Student: How does a small binder grip a helical surface where greasy leucine, methionine and valine side chains lie beside polar and charged ones? My target is an Immunity protein 30 domain-containing protein from Pseudomonas.

The target sequence: MKSDALTDTLLKLENAFNDSGEGAVRRIDACIAEVAQLADPASIGPLLSLLDDEAEYDVVMYSLIHAAEHFADPVYVPALLAALPGLLEHSPRWAQVLFTRVLNSEPARLEMVRALREAAAAVKAAALELANSINQQSPEFLAKTMVILVAAQPAA

The starting minibinder, 84 residues long: SRDDFFDEDAFFDEELYEDDEELDRALDIAIDVLEKQLDYIKENIDELEERNPNIERIYDFFKDVLENLKDRREAARRRIRRQQ

Predicted complex (target, then binder):
Amino acid sequence: MKSDALTDTLLKLENAFNDSGEGAVRRIDACIAEVAQLADPASIGPLLSLLDDEAEYDVVMYSLIHAAEHFADPVYVPALLAALPGLLEHSPRWAQVLFTRVLNSEPARLEMVRALREAAAAVKAAALELANSINQQSPEFLAKTMVILVAAQPAA
Amino acid sequence: SRDDFFDEDAFFDEELYEDDEELDRALDIAIDVLEKQLDYIKENIDELEERNPNIERIYDFFKDVLENLKDRREAARRRIRRQQ
Repeated sequence: MKSDALTDTLLKLENAFNDSGEGAVRRIDACIAEVAQLADPASIGPLLSLLDDEAEYDVVMYSLIHAAEHFADPVYVPALLAALPGLLEHSPRWAQVLFTRVLNSEPARLEMVRALREAAAAVKAAALELANSINQQSPEFLAKTMVILVAAQPAA
Repeated sequence: SRDDFFDEDAFFDEELYEDDEELDRALDIAIDVLEKQLDYIKENIDELEERNPNIERIYDFFKDVLENLKDRREAARRRIRRQQ
């Protein structure tokens, strides 16, 4: 029943994204709120999968991000990391936004360091790619990315 | 609020590492990363200055951090040698 409720609510959200026209942002935000009210961590991946670099309205993208980030760092950060390889492939702009938001929160950044030490190779590679990209765009971020770069190195 | 990128202790926390062998490996990685970043800044200085007028100050600070990390690596390596 609970997995059915999440599945049904996520389908409603996906349909709202496909229903353009007047009131679309309001309808999408209402559906995101319904997903968030379920308080189910399994929603994080699906919410992040709806991010789209070509989205017409950035406000809707931030609604998705806020719904995912509502979960505590020990729940949210591992789920974000698991999603990174896919996000980097399909929505690299939003992958960088999500990653930077973690870097700008010391507790979240430290949770990411902890999670990366045990992460799969594809996750480590995605984190390395994002951290290096951020450093090239904004070299002042190195103070925040250094611990990530060390933690994401392949095991010897 | 404070500007974290100008705090040397924020760049590298030795307390994250259990022993001098692990610390030495982490310092090797950090030094390599920092050297590559310094090379990148130098090679792209004109473009970076256009976006960030503080880029020369950032470069000079990273050079100081690099020297500090190299000193820490030497200290860790001396401790390893004394244990052998």

Tutor: It must cover the greasy parts while leaving polar groups access to partners or water. Every structure and binding effect here is a computational judgment from a modelled interface, not a measurement. Each variant is compared with the parent, the best design so far. Residue numbers above 84 always belong to the target.

Student: What's the likely effect of valine 33 to phenylalanine, in the binder's first helix?

Tutor: Likely a large loss in binding. Valine rests against target Met146 and Leu149. The ring keeps both and adds Leu142, but the binder shifts and its Phe11 leaves Leu142 and Ala143, suggesting too much bulk.

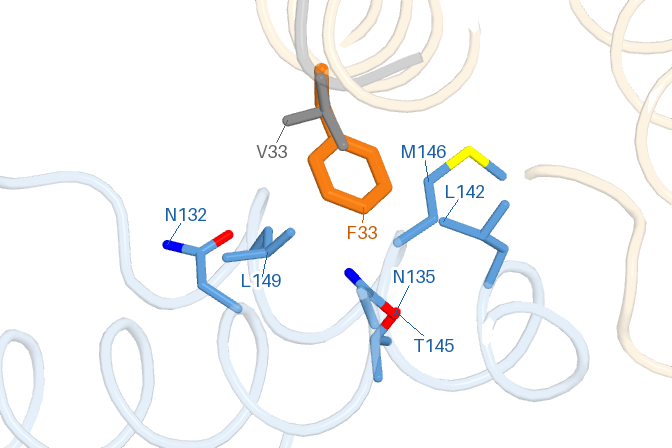
Valine 33 to phenylalanine near target Leu142, Met146 and Leu149, with the old side chain gray, the new one orange and target residues blue. Each close-up shows one of several predicted models, with close polar atoms joined by dashes; the text counts only contacts that most of the models share.

Student: Do tyrosine 17 to histidine and alanine 30 to methionine make a better or worse binder?

Tutor: A worse one, as predicted. Loop residue 17 lets go of target Val150, while helix residue 30 trades Met146 for Val150 and the pose shifts. Either substitution could be responsible.

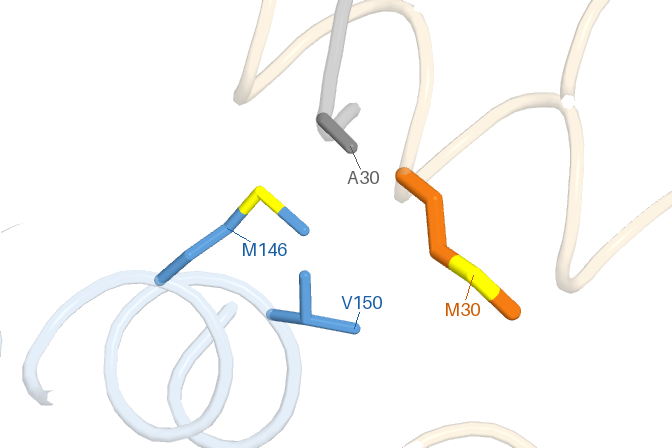
Alanine 30 to methionine, with target Met146 and Val150.

Student: Does leucine 48 to phenylalanine make the binder stickier?

Tutor: No, it is modelled as less sticky. This first-helix position keeps target Pro139 and adds Gln136, so the contacts don't explain the loss.

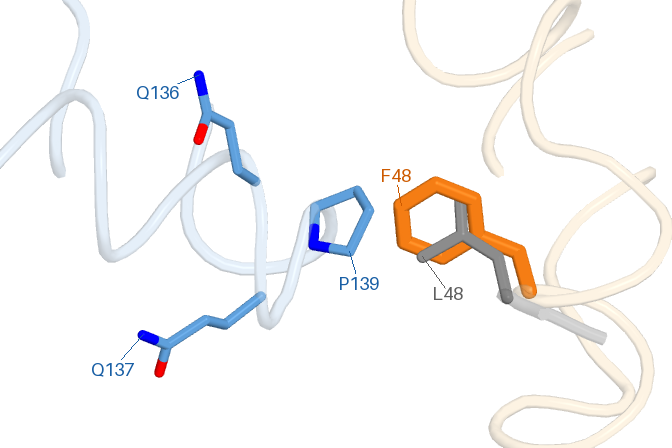
Leucine 48 to phenylalanine, with target Gln136, Gln137 and Pro139.

Student: Should I prioritize alanine 10 to arginine?

Tutor: No, predicted binding falls. In this loop, alanine only grazes target Ala143, and arginine merely brushes that and Val147. Meanwhile binder Tyr17 loses Val150 and Ala30 loses Met146, so the charge seems to buy nothing.

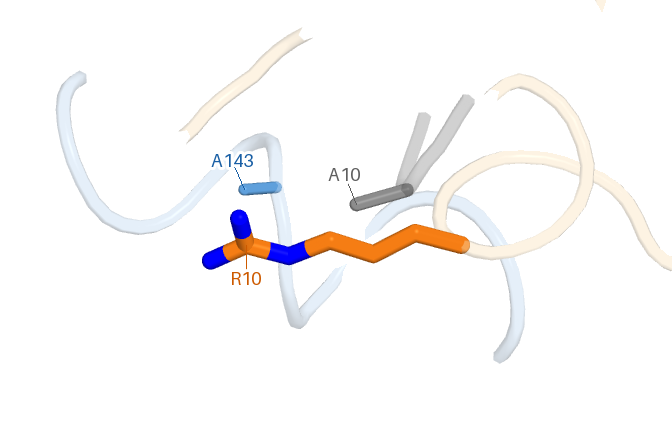
Alanine 10 to arginine, with target Ala143.

Student: With valine 33 to glutamine and tyrosine 40 to phenylalanine, would binding remain the same?

Tutor: Yes, it is expected to stay about level, and the parent stands. Gln33 retains target Leu149 but loses Met146, while the ring at 40, further along the helix, still meets Gln136. A level result can hide opposing effects.

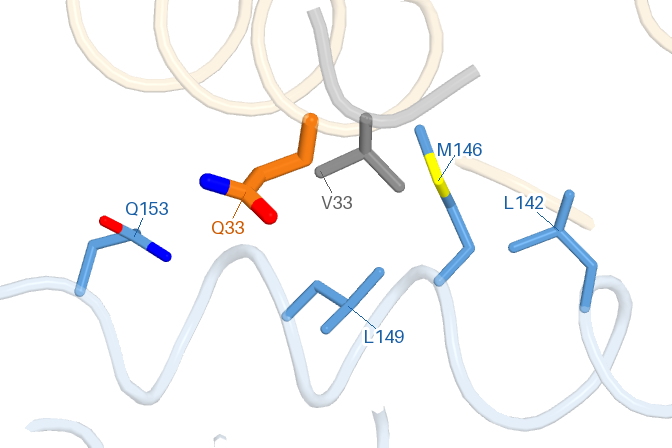
Valine 33 to glutamine, with target Leu142, Met146, Leu149 and Gln153.

Student: Is isoleucine 29 to methionine expected to increase affinity?

Tutor: No, a large decrease is expected. From the first helix, isoleucine touches target Val150 and Gln153. Methionine leaves Val150 for Pro154 as the binder shifts. Perhaps a branched side chain seats better here than a flexible one.

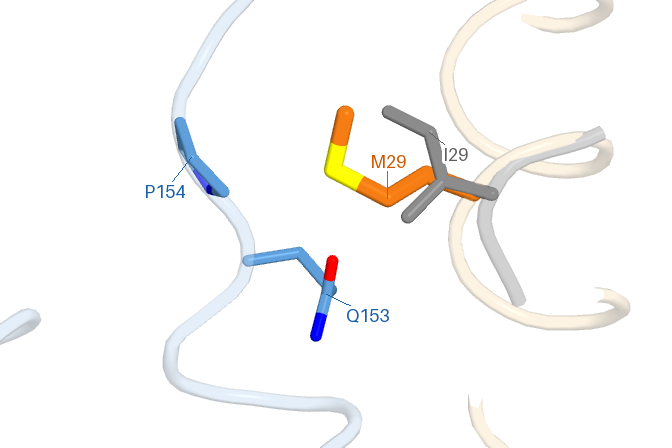
Isoleucine 29 to methionine near target Gln153 and Pro154, with the old binder overlaid on the new pose.

Student: What's the likely effect of aspartate 4 to valine with isoleucine 29 to histidine?

Tutor: Likely a large loss. Loop residue 4 gives up a faint touch on target Lys144, and His29 keeps only Gln153. Losing Val150 and shifting the pose echo the methionine variant, though the blame could be shared.

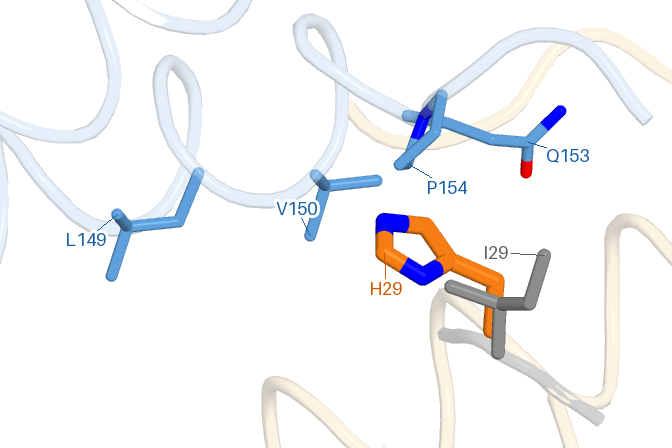
Isoleucine 29 to histidine near target Val150 and Gln153, with the old binder overlaid on the new pose.

Student: Does asparagine 52 to phenylalanine give a better or worse binder?

Tutor: A much worse one, by prediction. This loop asparagine hydrogen-bonds to target Glu140. The ring lies against Gln137, Ser138 and Pro139 but cannot make that bond, and distant contacts with Val150 and Met146 also go. The ring may unsettle the overall fit.

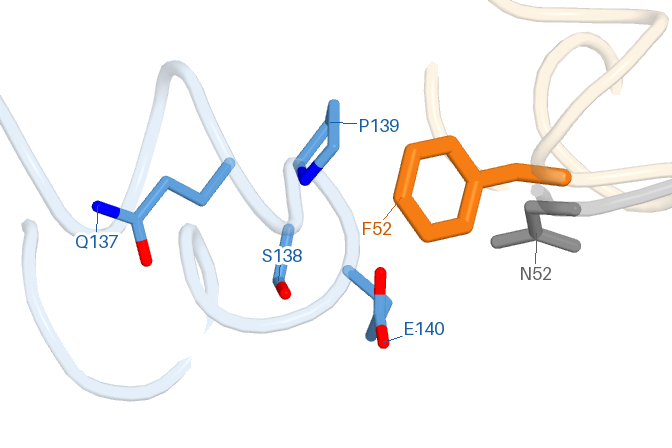
Asparagine 52 to phenylalanine, with target Gln137, Ser138, Pro139 and Glu140.

Student: Is the binder stickier with leucine 34 to tryptophan?

Tutor: No, less sticky in the model. Leucine, in the first helix, skims target Leu142 and Met146. Tryptophan engages Met146 properly, but the binder moves and its Phe11 loses Leu142, so the bulk probably costs more than it gains.

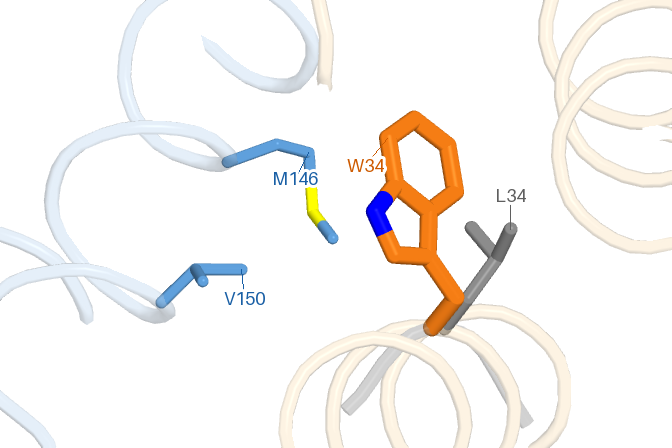
Leucine 34 to tryptophan near target Met146 and Val150, with the old binder overlaid on the new pose.

Student: Should I prioritize leucine 16 to proline with valine 33 to lysine?

Tutor: No, predicted binding falls sharply, and no reliable placement emerges. Lysine puts a charge where valine met greasy target Met146 and Leu149, and proline constrains the loop near Arg117. Either might do harm.

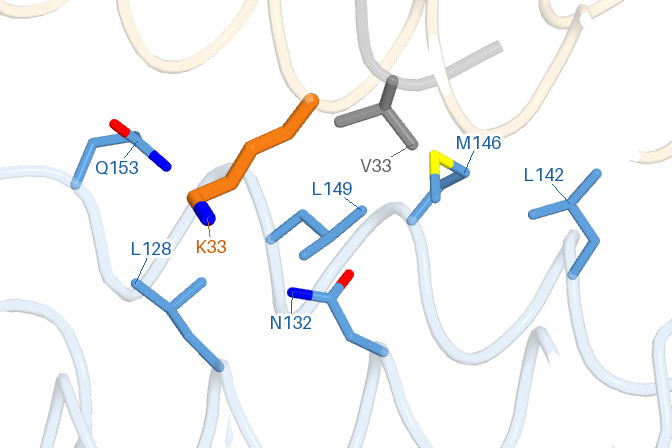
Valine 33 to lysine, with target Leu142, Met146 and Leu149.

Student: If tyrosine 40 to phenylalanine were the only difference, would binding remain the same?

Tutor: No, it is predicted to rise greatly, and this becomes the parent. Both rings lie against target Gln136, so the contacts don't explain the gain. Possibly the hydroxyl was costly to bury. The result also suggests that Gln33 cancelled this benefit earlier.

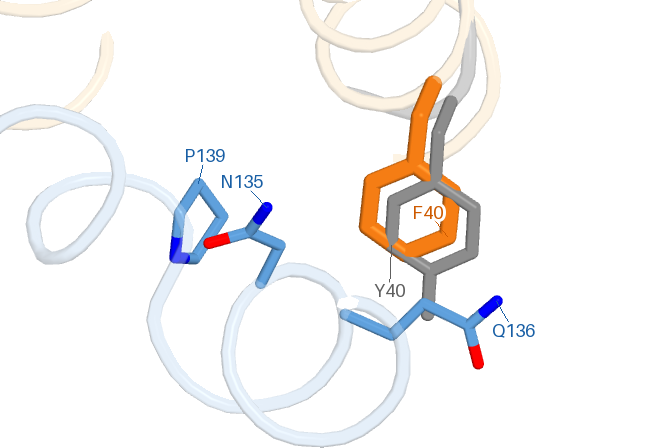
Tyrosine 40 to phenylalanine, with target Asn135, Gln136 and Pro139.

Student: Are phenylalanine 11 to methionine and phenylalanine 40 to aspartate expected to increase affinity?

Tutor: No, a decrease is expected. Met11, in the loop, preserves the contacts with target Leu142, Ala143 and Met146, whereas Asp40 loses Gln136. That makes aspartate the likelier cause.

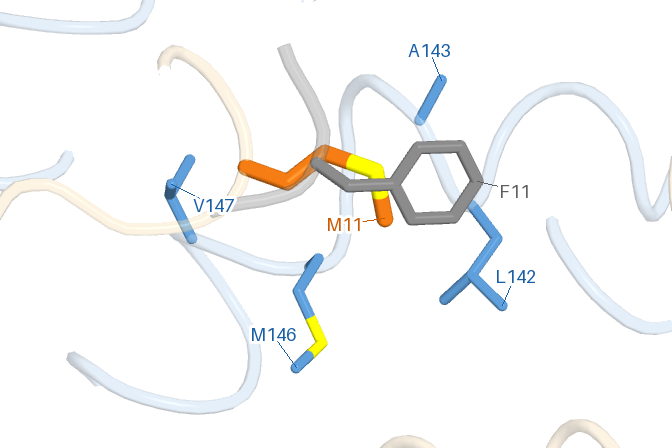
Phenylalanine 11 to methionine, with target Leu142, Ala143, Met146 and Val147.

Student: What's the likely effect of alanine 10 to methionine with leucine 16 to valine?

Tutor: Likely a large loss. Met10 leaves target Ala143 and only brushes Arg109 and Val147. In this parent, the Leu16 backbone hydrogen-bonds to target Arg117, while Val16 merely leans on it. The loop may sit less well, through either substitution.

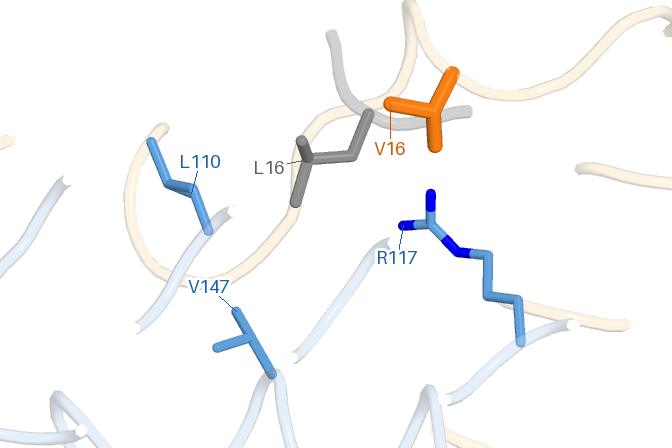
Leucine 16 to valine, with target Leu110, Arg117 and Val147.

Student: Does phenylalanine 40 to aspartate alone make a better or worse binder?

Tutor: A far worse one, as computed. Target Gln136 is lost and the pose shifts, presumably because a short, charged group cannot replace a broad ring. The drop was smaller with Met11 present, hinting that methionine helps.

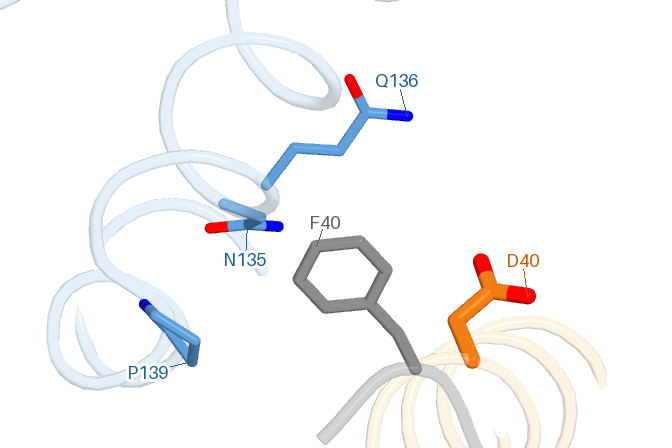
Phenylalanine 40 to aspartate, with target Asn135, Gln136 and Pro139.

Student: Do valine 33 to arginine and arginine 51 to serine make it stickier?

Tutor: No, far less sticky by prediction, and the binder docks differently. Residue 33 abandons target Met146 and Leu149, landing near the like charge of Arg93. Residue 51, ending the first helix, swaps a hydrogen bond to the Gln137 backbone for one to target Asp29. Either could have dislodged the binder.

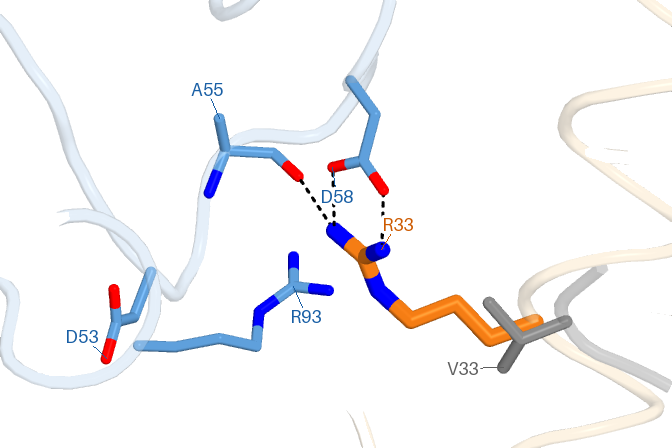
Valine 33 to arginine near target Asp53, Asp58 and Arg93, with the old binder overlaid on the new pose.

Student: Should I prioritize alanine 30 to serine with isoleucine 41 to valine?

Tutor: No, computed binding drops steeply, leaving the pose uncertain. Alanine touched target Met146, and isoleucine, on the same helix, touched Pro139. Adding polarity at one and trimming the other may weaken both greasy contacts.

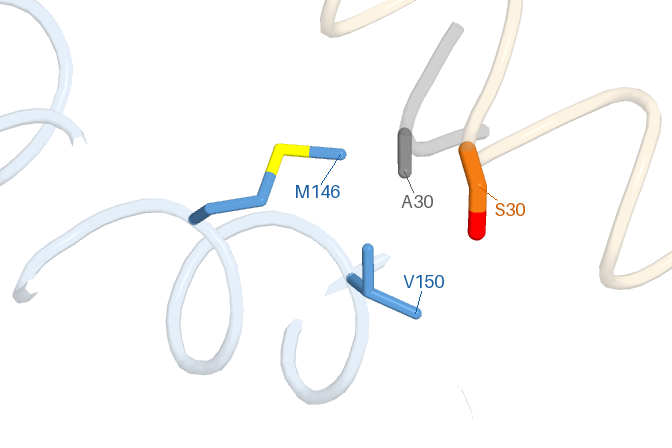
Alanine 30 to serine, with target Met146 and Val150.

Student: With only alanine 30 to glutamate, would binding remain the same?

Tutor: No, it is predicted to decrease greatly. Like methionine earlier, glutamate leaves target Met146 for Val150, and binder Leu16 loses its bond to Arg117. This spot appears to suit something small and nonpolar.

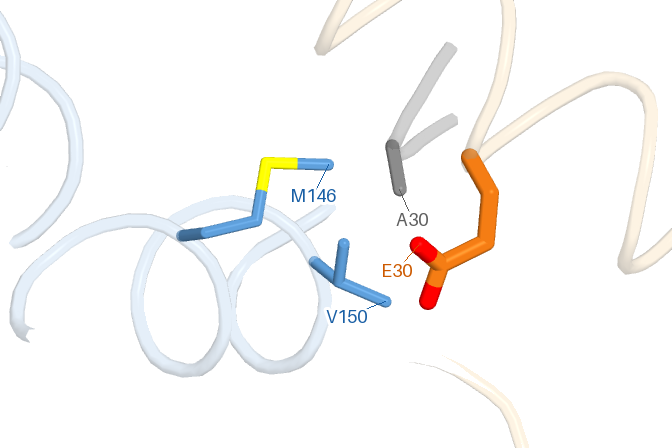
Alanine 30 to glutamate, with target Met146 and Val150.

Student: Are phenylalanine 11 to methionine and valine 33 to isoleucine expected to increase affinity?

Tutor: Yes, an increase is expected, and both are kept. Met11 holds target Leu142, Ala143 and Met146, while Ile33 keeps Leu149 but loses Met146. Binder Glu22 gains a salt bridge with Arg117, and Phe62 gains Glu140 and Ala143, although the hydrogen bonds from Arg51 and Asn52 disappear. Both substitutions preserve greasy character, but neither can take sole credit.

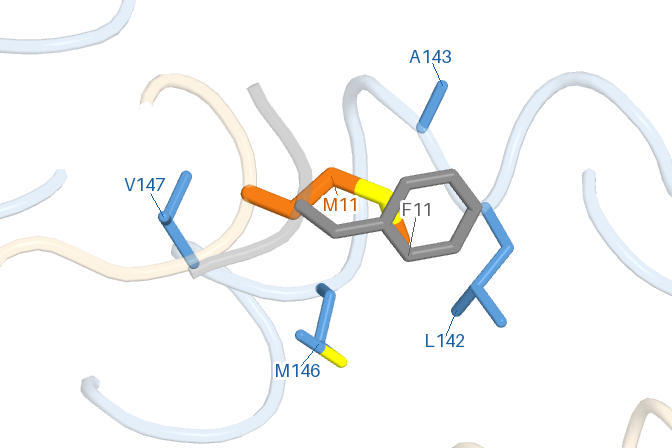
Phenylalanine 11 to methionine, with target Leu142, Ala143, Met146 and Val147.

Student: Which design comes out best overall?

Tutor: That one, carrying Met11, Ile33 and Phe40. It is predicted to bind far better than the start, with a confidently modelled interface.

Its sequence: SRDDFFDEDAMFDEELYEDDEELDRALDIAIDILEKQLDFIKENIDELEERNPNIERIYDFFKDVLENLKDRREAARRRIRRQQ

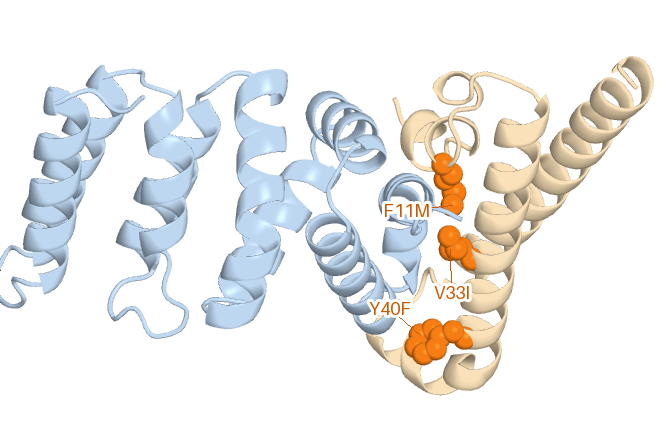
The final complex, with the target pale blue, the binder pale orange and side chains that differ from the start as orange spheres.

Student: So what does this target want from a binder?

Tutor: The predictions favor closely fitted nonpolar side chains along its stretch from Pro139 to Val150. On the binder, that means branched Ile29 at Val150, small Ala30 at Met146, a mid-sized aliphatic residue at 33 against Leu149, and Met11 over Leu142, Ala143 and Met146. Phe40, a ring without a hydroxyl, covers Gln136 and Pro139 and is the clearest single gain. Ile41 and Leu48 also meet Pro139, with Ile58 and Phe62 contributing from the second helix.

Polar links complete the modelled interface: binder Gln37 bonds to the target backbone, while Glu22 and the Leu16 backbone hold Arg117. The predictions argue against charge at 30, 40 and probably 33, against larger rings at 33, 34, 48 or 52, and against lengthening Ala10. A side chain that adds contacts is often still a poorer fit.